Mutations in a minibinder directed at the ribonuclease VapC

This site on VapC, a ribonuclease from the Terrabacteria group, poses a mixed chemical problem. A binder must cover nonpolar side chains while also satisfying the exposed backbone and acidic groups of neighbouring loops. All structures and binding effects described here come from computational prediction, and none from experiment.

Target sequence, possibly one domain of the protein: MIIYVDSSVLVRAYLPDEQGYEAANDLLFGEDALVTSTWTLVEVTSALTRAARSGRADLDGLLAAFETDTAVDGPVTLLRPDPVAVEARAIEIVRDHAIRSLDALHLAVAELAAMPLSSPEACGFASRDHAQAEVAAKLGFIGS

Starting binder, 72 residues: PTEEEGHEEHRAGQIARKKKLLPKAIELDKEEIERVKNLPDGEGMEAYKKMKISELKESIEDIRGMLEILSQ

Co-folded model of the target and the binder:
Amino acid sequence: MIIYVDSSVLVRAYLPDEQGYEAANDLLFGEDALVTSTWTLVEVTSALTRAARSGRADLDGLLAAFETDTAVDGPVTLLRPDPVAVEARAIEIVRDHAIRSLDALHLAVAELAAMPLSSPEACGFASRDHAQAEVAAKLGFIGS
Amino acid sequence: PTEEEGHEEHRAGQIARKKKLLPKAIELDKEEIERVKNLPDGEGMEAYKKMKISELKESIEDIRGMLEILSQ
């Protein structure tokens, strides 16, 4: 099965002291194909940088691990659908549902790129944001 | 299995999944090229079609490059 992994889930794989670490780690070492957007690169880098500044981790080590996992031969594949289509779809999603703009951008990438790749099999959407996960379910994703 | 053996098995599984996923991404890009070619004509549509098809062809080449790397 293909699972779109939101930044809220993926970032936890690099922060063992946070809730959600074990679930994120299980996804990375599991049997499902993991995909995400390039927006996730920015969000995870931002979070890891903040963790390093607070003395929680070694930034260079965290970035190296993240880069390994998103490389061509890593567990996570980056999706790059047409950004104009993504923006248009995200706008529709925020008009229909009460969620943040970045959350809608992730859903748009997943719907436009991940869901067709998984078809005719179901496509997963993994998020720690309950509102985002609820919208994903309404769009036809399976919760992970 | 040892931790190192588990990582090697996991990486092989990841490569196999990507090798299966990426050809489908190519076929979806090819289907989109055909859809764009068949869009109704109109003012500015020729330039739009040319730009869009060029972007899709670049995507296909990028995906082929990934497959080549994975095939080492």

The binder's first helix supplies most of the starting interface. Its Arg17, Lys18 and Lys24 hydrogen-bond to target backbone, while its Leu21 and Leu28 meet target Leu117. The end of the second helix covers target Val72. Each step mutates the baseline, meaning the best design so far, and is judged against it.

1. Met66Gln, placed in the starting design, shifts predicted binding favorably. Both side chains rest against target Val72 from the second helix, and binder Arg11 gains close contact with target Asp73. A polar amide may suit this spot beside an acidic loop, although the contacts offer no clear cause. The mutation is kept.

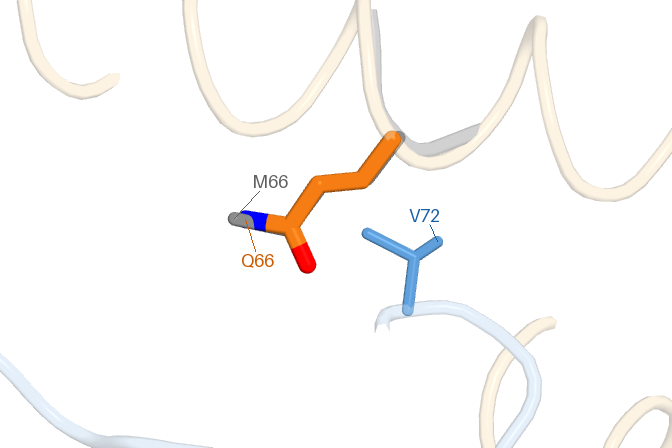
Met66Gln beside target Val72, with the old side chain in gray, the new one in orange and the target in blue. Dashes in these pictures mark polar contacts in a single prediction; a bond that most other predictions lack is treated as absent in the text.

2. Upon Glu4Pro, the complex is predicted to form more readily. Glutamate in the binder's N-terminal loop has no stable partner, whereas proline lies against target Phe29. Binder Pro1 also settles onto target Tyr14, Leu28 and Phe29, although binder His10 loses its bond to the target Leu28 backbone. A stiffer, less charged loop plausibly suits this hydrophobic patch. Pro4 joins the baseline.

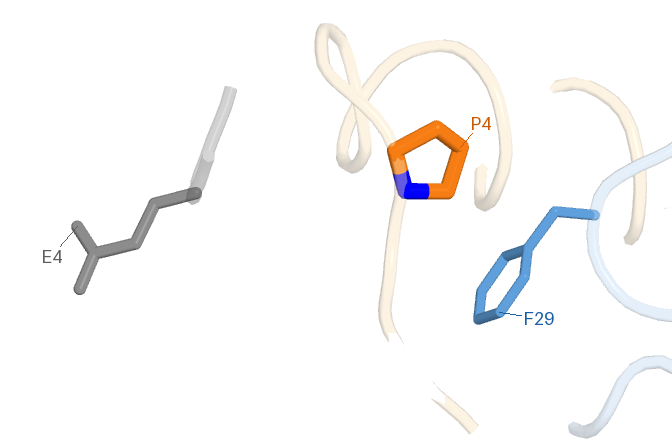
Glu4Pro and target Phe29, with the old binder overlaid on the new pose.

3. The predicted binding call for Ala25Val is a loss. Alanine in the first helix only grazes target Leu117. Valine makes fuller contact, but binder Lys24 loses its bond to the target Ser119 backbone, suggesting that the extra bulk displaces the helix. Ala25 stays.

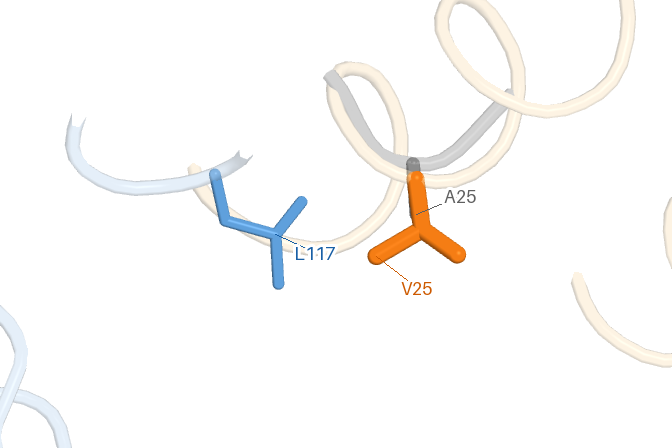
Ala25Val beside target Leu117.

4. For Leu21Phe, the prediction is essentially unchanged binding. The ring keeps leucine's contacts with target Ile2 and Leu117 and adds target Ala33 and Thr77. Binder Lys18, however, loses bonds to the backbone of target Ala71 and Gly74, which may cancel any benefit. Leu21 stays.

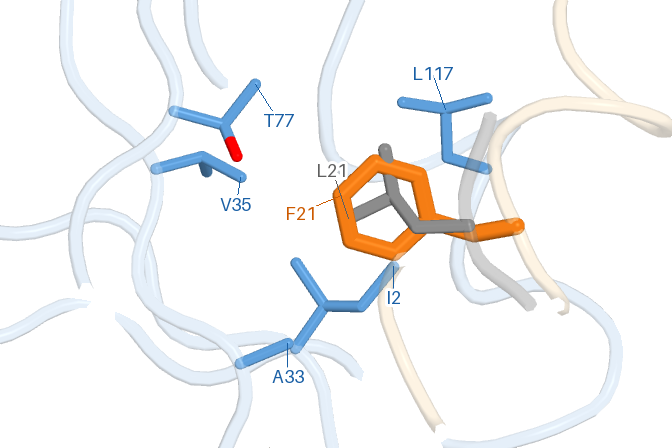
Leu21Phe among target Ile2, Ala33, Val35, Thr77 and Leu117.

5. Ile15Tyr, placed in the baseline, shifts modelled binding unfavorably. Isoleucine in the first helix scarcely reaches target Asp73, whereas tyrosine presses against it. Covering a carboxylate without supplying a hydrogen bond may carry a desolvation cost. The mutation is dropped.

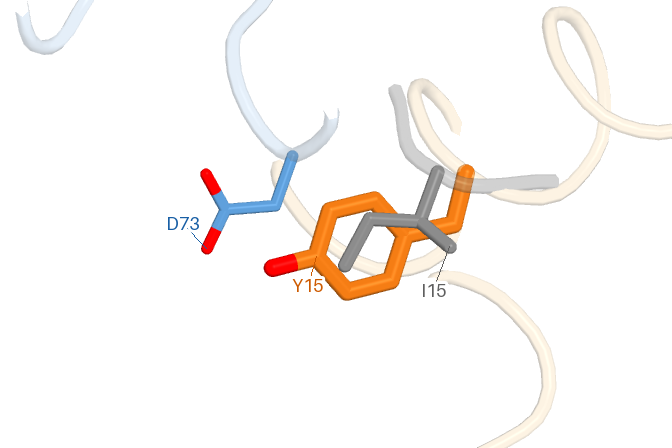
Ile15Tyr beside target Asp73.

6. Upon His10Tyr and Gln14Val together, the complex is expected to form more readily. In the baseline, these first-helix residues bond to the backbone of target Phe29 and Leu28, respectively. Tyrosine takes over the Leu28 bond and lies against Phe29, while valine keeps glutamine's contact with target Pro75 and adds Gly74. The pair may bury more nonpolar surface, but neither mutation can be credited alone. Both are carried forward.

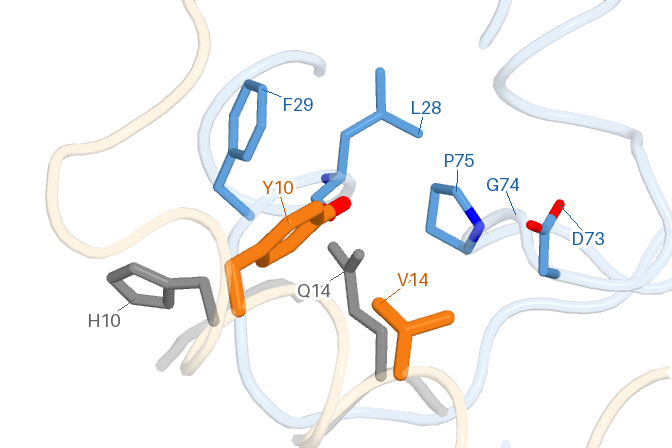
His10Tyr and Gln14Val with target Leu28, Phe29, Asp73, Gly74 and Pro75.

7. The computed binding call for Thr2Asn with Leu22Val is a loss. Binder position 2 gives up its backbone hydrogen bond to target Asn25, and position 22 its faint contact with target Thr77. Binder Lys24 also releases target Ser119. This step cannot apportion the cost, and both mutations are dropped.

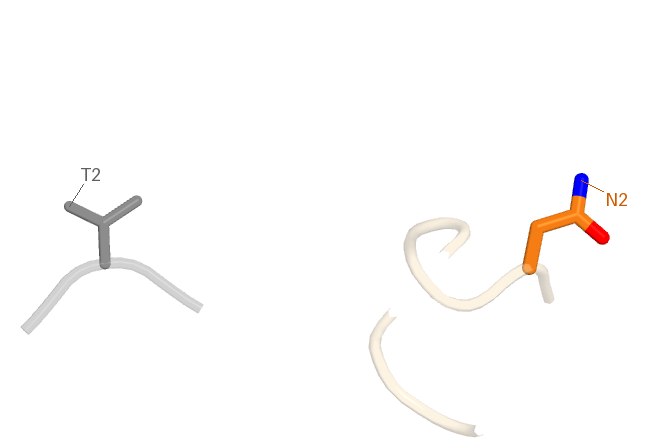
Thr2Asn, with the old binder overlaid on the new pose and no target residue near enough to draw.

8. For Pro1Gln, the prediction is no appreciable effect on binding. The terminal proline sits against target Tyr14, Leu28 and Phe29, while glutamine only brushes target Phe29, Ala65 and Asp69. The proline's contacts thus appear dispensable. The baseline stands.

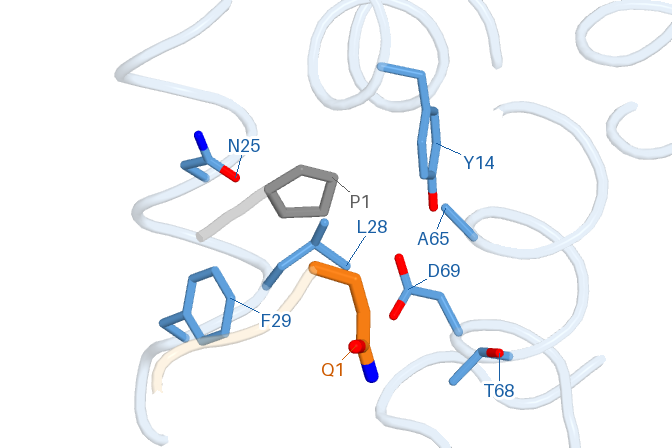
Pro1Gln near target Tyr14, Leu28, Phe29, Ala65 and Asp69.

9. Glu3Arg and Lys50Ala, placed in the baseline, leave predicted binding about where it was. Either residue at binder position 3 merely skims target Phe29, and position 50 in the second helix has no lasting target contact before or after. Neither mutation is kept.

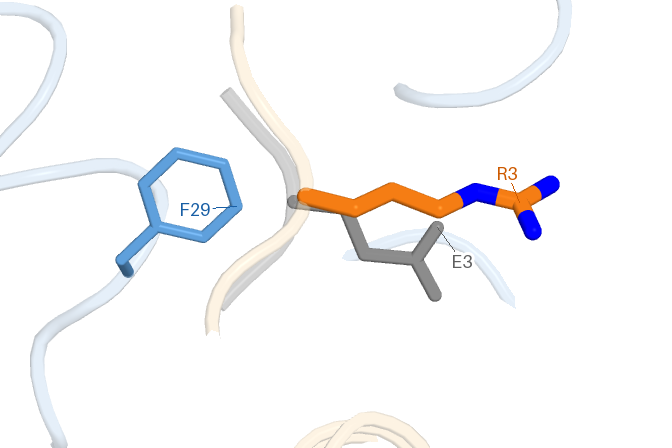
Glu3Arg near target Phe29.

10. Upon Glu3Ser and Leu28Phe, the modelled complex forms less readily. Serine loses the light touch on target Phe29, and phenylalanine retains target Pro116 but not Leu117. Binder Pro1 and Pro4 also lose hydrophobic contacts. A poorly fitting ring, a loosened N-terminal loop or both could be responsible. The pair is discarded.

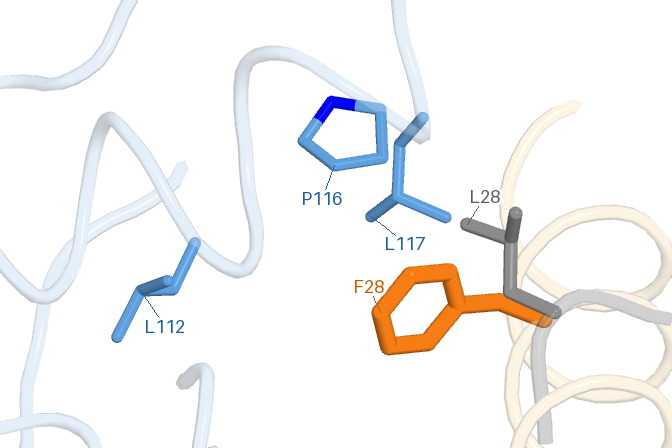
Binder Leu28Phe with target Leu112, Pro116 and Leu117.

11. The predicted binding call for Thr2Asn alone is no change. The backbone bond to target Asn25 disappears again, so the loss in step 7 more likely reflects Leu22Val or the combination. Thr2 stays.

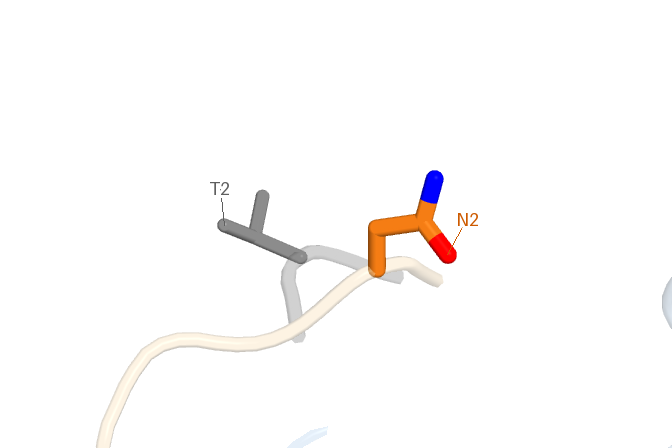
Thr2Asn, with the old binder superposed on the new pose and no target residue within drawing range.

12. For Lys57Arg, the computed result is much the same binding. Neither side chain engages the target from this second-helix position, and the positive charge is conserved. The baseline is retained.

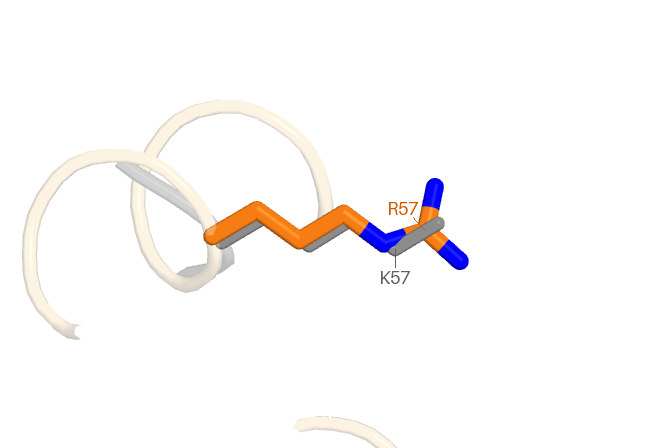
Lys57Arg, with no target residue close enough to show.

13. Pro1Asn and Thr2Asn, placed together in the baseline, leave expected binding level. Binder Asn1 abandons the hydrophobic patch, and Asn2 replaces the backbone bond with glancing contacts to target Tyr21, Asn25 and Phe29. The tip of the chain again seems to contribute little. Neither mutation is adopted.

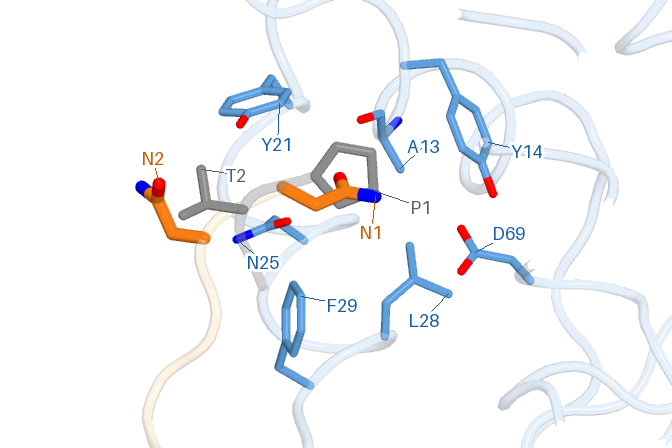
Pro1Asn and Thr2Asn near target Tyr14, Tyr21, Asn25, Leu28 and Phe29.

14. Upon Lys18Arg, the complex is predicted to form less readily. Lysine reaches from the first helix to bond with the backbone of target Ala71, Val72 and Gly74. Arginine keeps these bonds and adds others to target Val76 and Thr77, so the contacts do not explain the result. The compact ammonium group may simply fit this loop better. Lys18 stays.

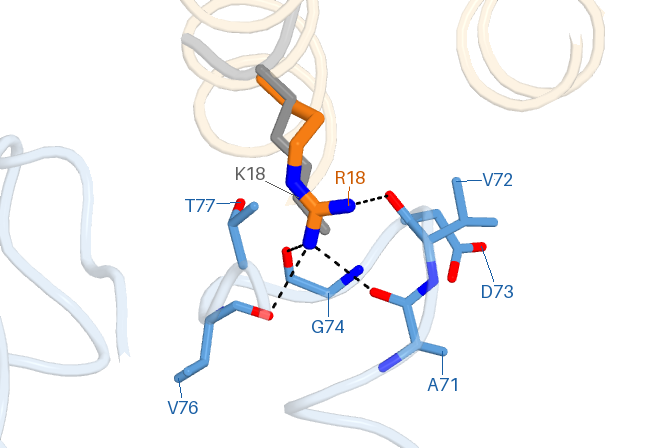
Lys18Arg with target Ala71, Val72, Asp73, Gly74, Val76 and Thr77.

15. The modelled binding call for Leu21Asn is a loss. Leucine nestles against target Ile2 and Leu117, which the polar asparagine hardly reaches. Since phenylalanine is tolerated here, the position appears to need hydrophobic bulk. The mutation is dropped.

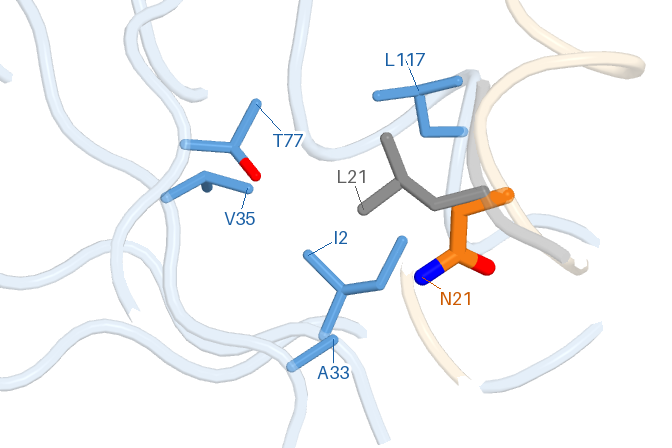
Leu21Asn among target Ile2, Ala33, Val35, Thr77 and Leu117.

16. For Tyr10Ile with Val14Gln, the prediction is comparable binding. Isoleucine still covers target Phe29, while the restored glutamine contacts target Pro75 and resumes the bond to the target Leu28 backbone. This pair and the baseline pair may be alternative ways to meet the same needs. The baseline stands.

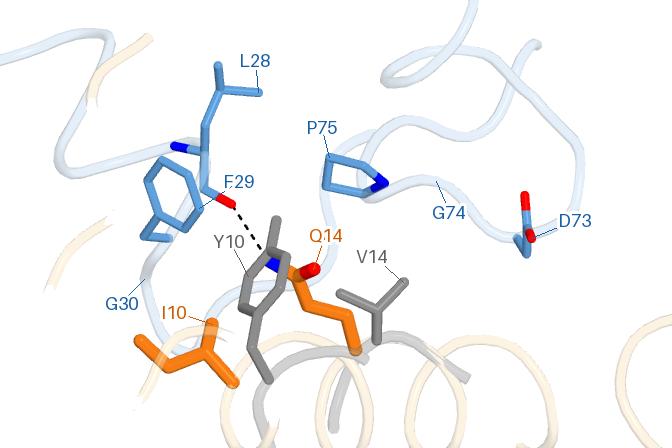
Tyr10Ile and Val14Gln with target Leu28, Phe29, Gly74 and Pro75.

17. Pro1Asn, placed alone in the baseline, leaves computed binding essentially unaltered. Contacts with target Tyr14, Leu28 and Phe29 vanish without evident cost, in agreement with steps 8 and 13. Pro1 stays.

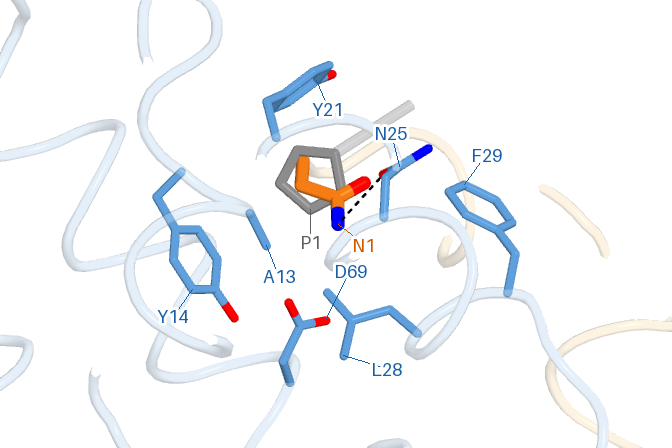
Pro1Asn near target Tyr14, Leu28 and Phe29.

18. Upon Glu61Ala, the complex is expected to form about as readily. Neither residue has a persistent target partner at this second-helix position, which probably explains the tolerance. The mutation is not kept.

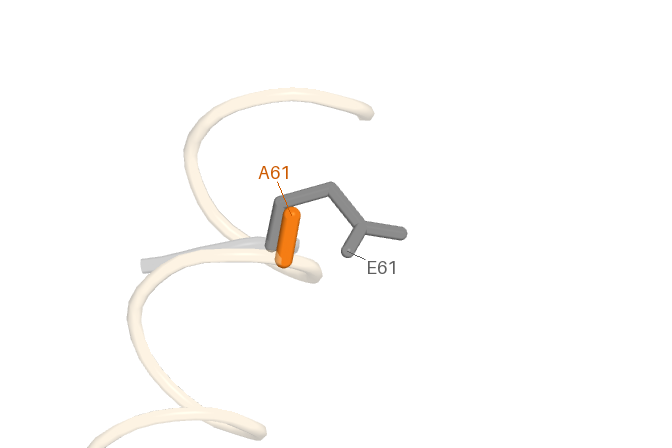
Glu61Ala, with no target residue near enough to appear.

19. The predicted binding call for Arg17Tyr is a large loss. Arginine in the first helix bonds to the backbone of target Gly30 and Glu31 and lies along Glu31. Tyrosine instead rests on target Ala33. Losing both the bonds and a positive charge beside an acidic loop is the likely cause, and new bonds from binder Thr2 to target Tyr21 do not compensate. Arg17 stays.

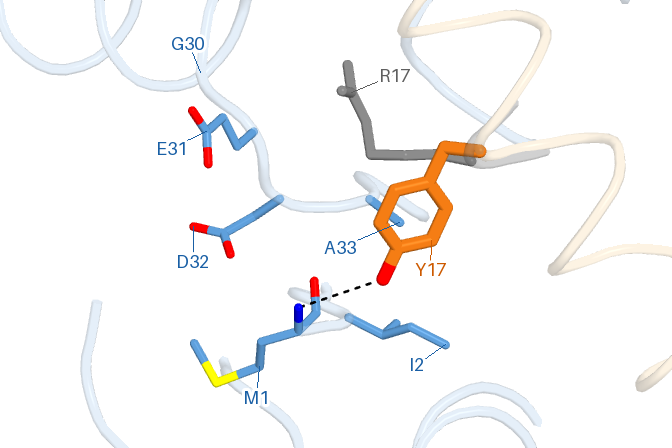
Arg17Tyr with target Gly30, Glu31, Asp32 and Ala33.

The best design is the baseline reached in step 6, carrying Glu4Pro, His10Tyr, Gln14Val and Met66Gln. Its predicted binding is far better than that of the start, and its interface is modelled with confidence.

Final binder: PTEPEGHEEYRAGVIARKKKLLPKAIELDKEEIERVKNLPDGEGMEAYKKMKISELKESIEDIRGQLEILSQ

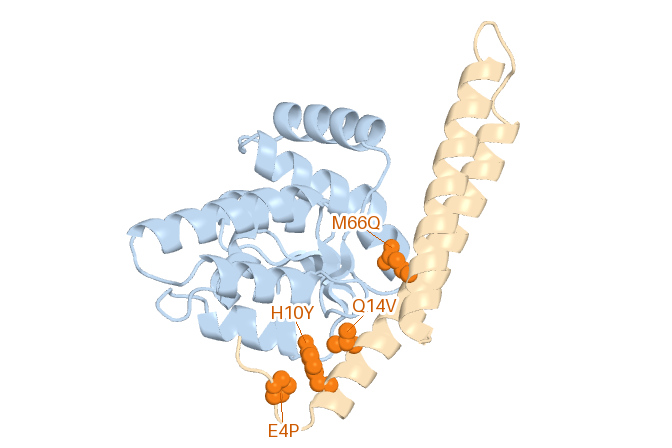
The whole final complex, with the target in pale blue, the binder in pale orange and side chains that differ from the start as orange spheres.

Against this target, the predictions favor a first helix that offers basic side chains to loop backbone: arginine at binder position 17 for target Gly30 and Glu31, and lysine at 18 for target Ala71, Val72 and Gly74. Binder Lys24 also bonds to backbone, and binder Arg11 and Lys52 form salt bridges with target Asp73 and Asp82, although no mutation tests these residues.

The predictions also favor covering target Phe29 with proline at binder position 4 and with tyrosine or isoleucine at 10, paired respectively with valine or glutamine at 14 so that the target Leu28 backbone keeps a partner. Leucine or phenylalanine suits binder position 21, facing target Ile2 and Leu117, and glutamine is preferred to methionine at 66. Binder positions 1, 2, 50, 57 and 61 appear tolerant.

The binder changes predicted to weaken binding are tyrosine at 17 above all, then tyrosine at 15, arginine at 18, asparagine at 21 and valine at 25. Replacing binder Leu22 or Leu28 is also suspect, though only on evidence from paired mutations. Enlarging a side chain to add contacts does not reliably improve predicted binding at this site.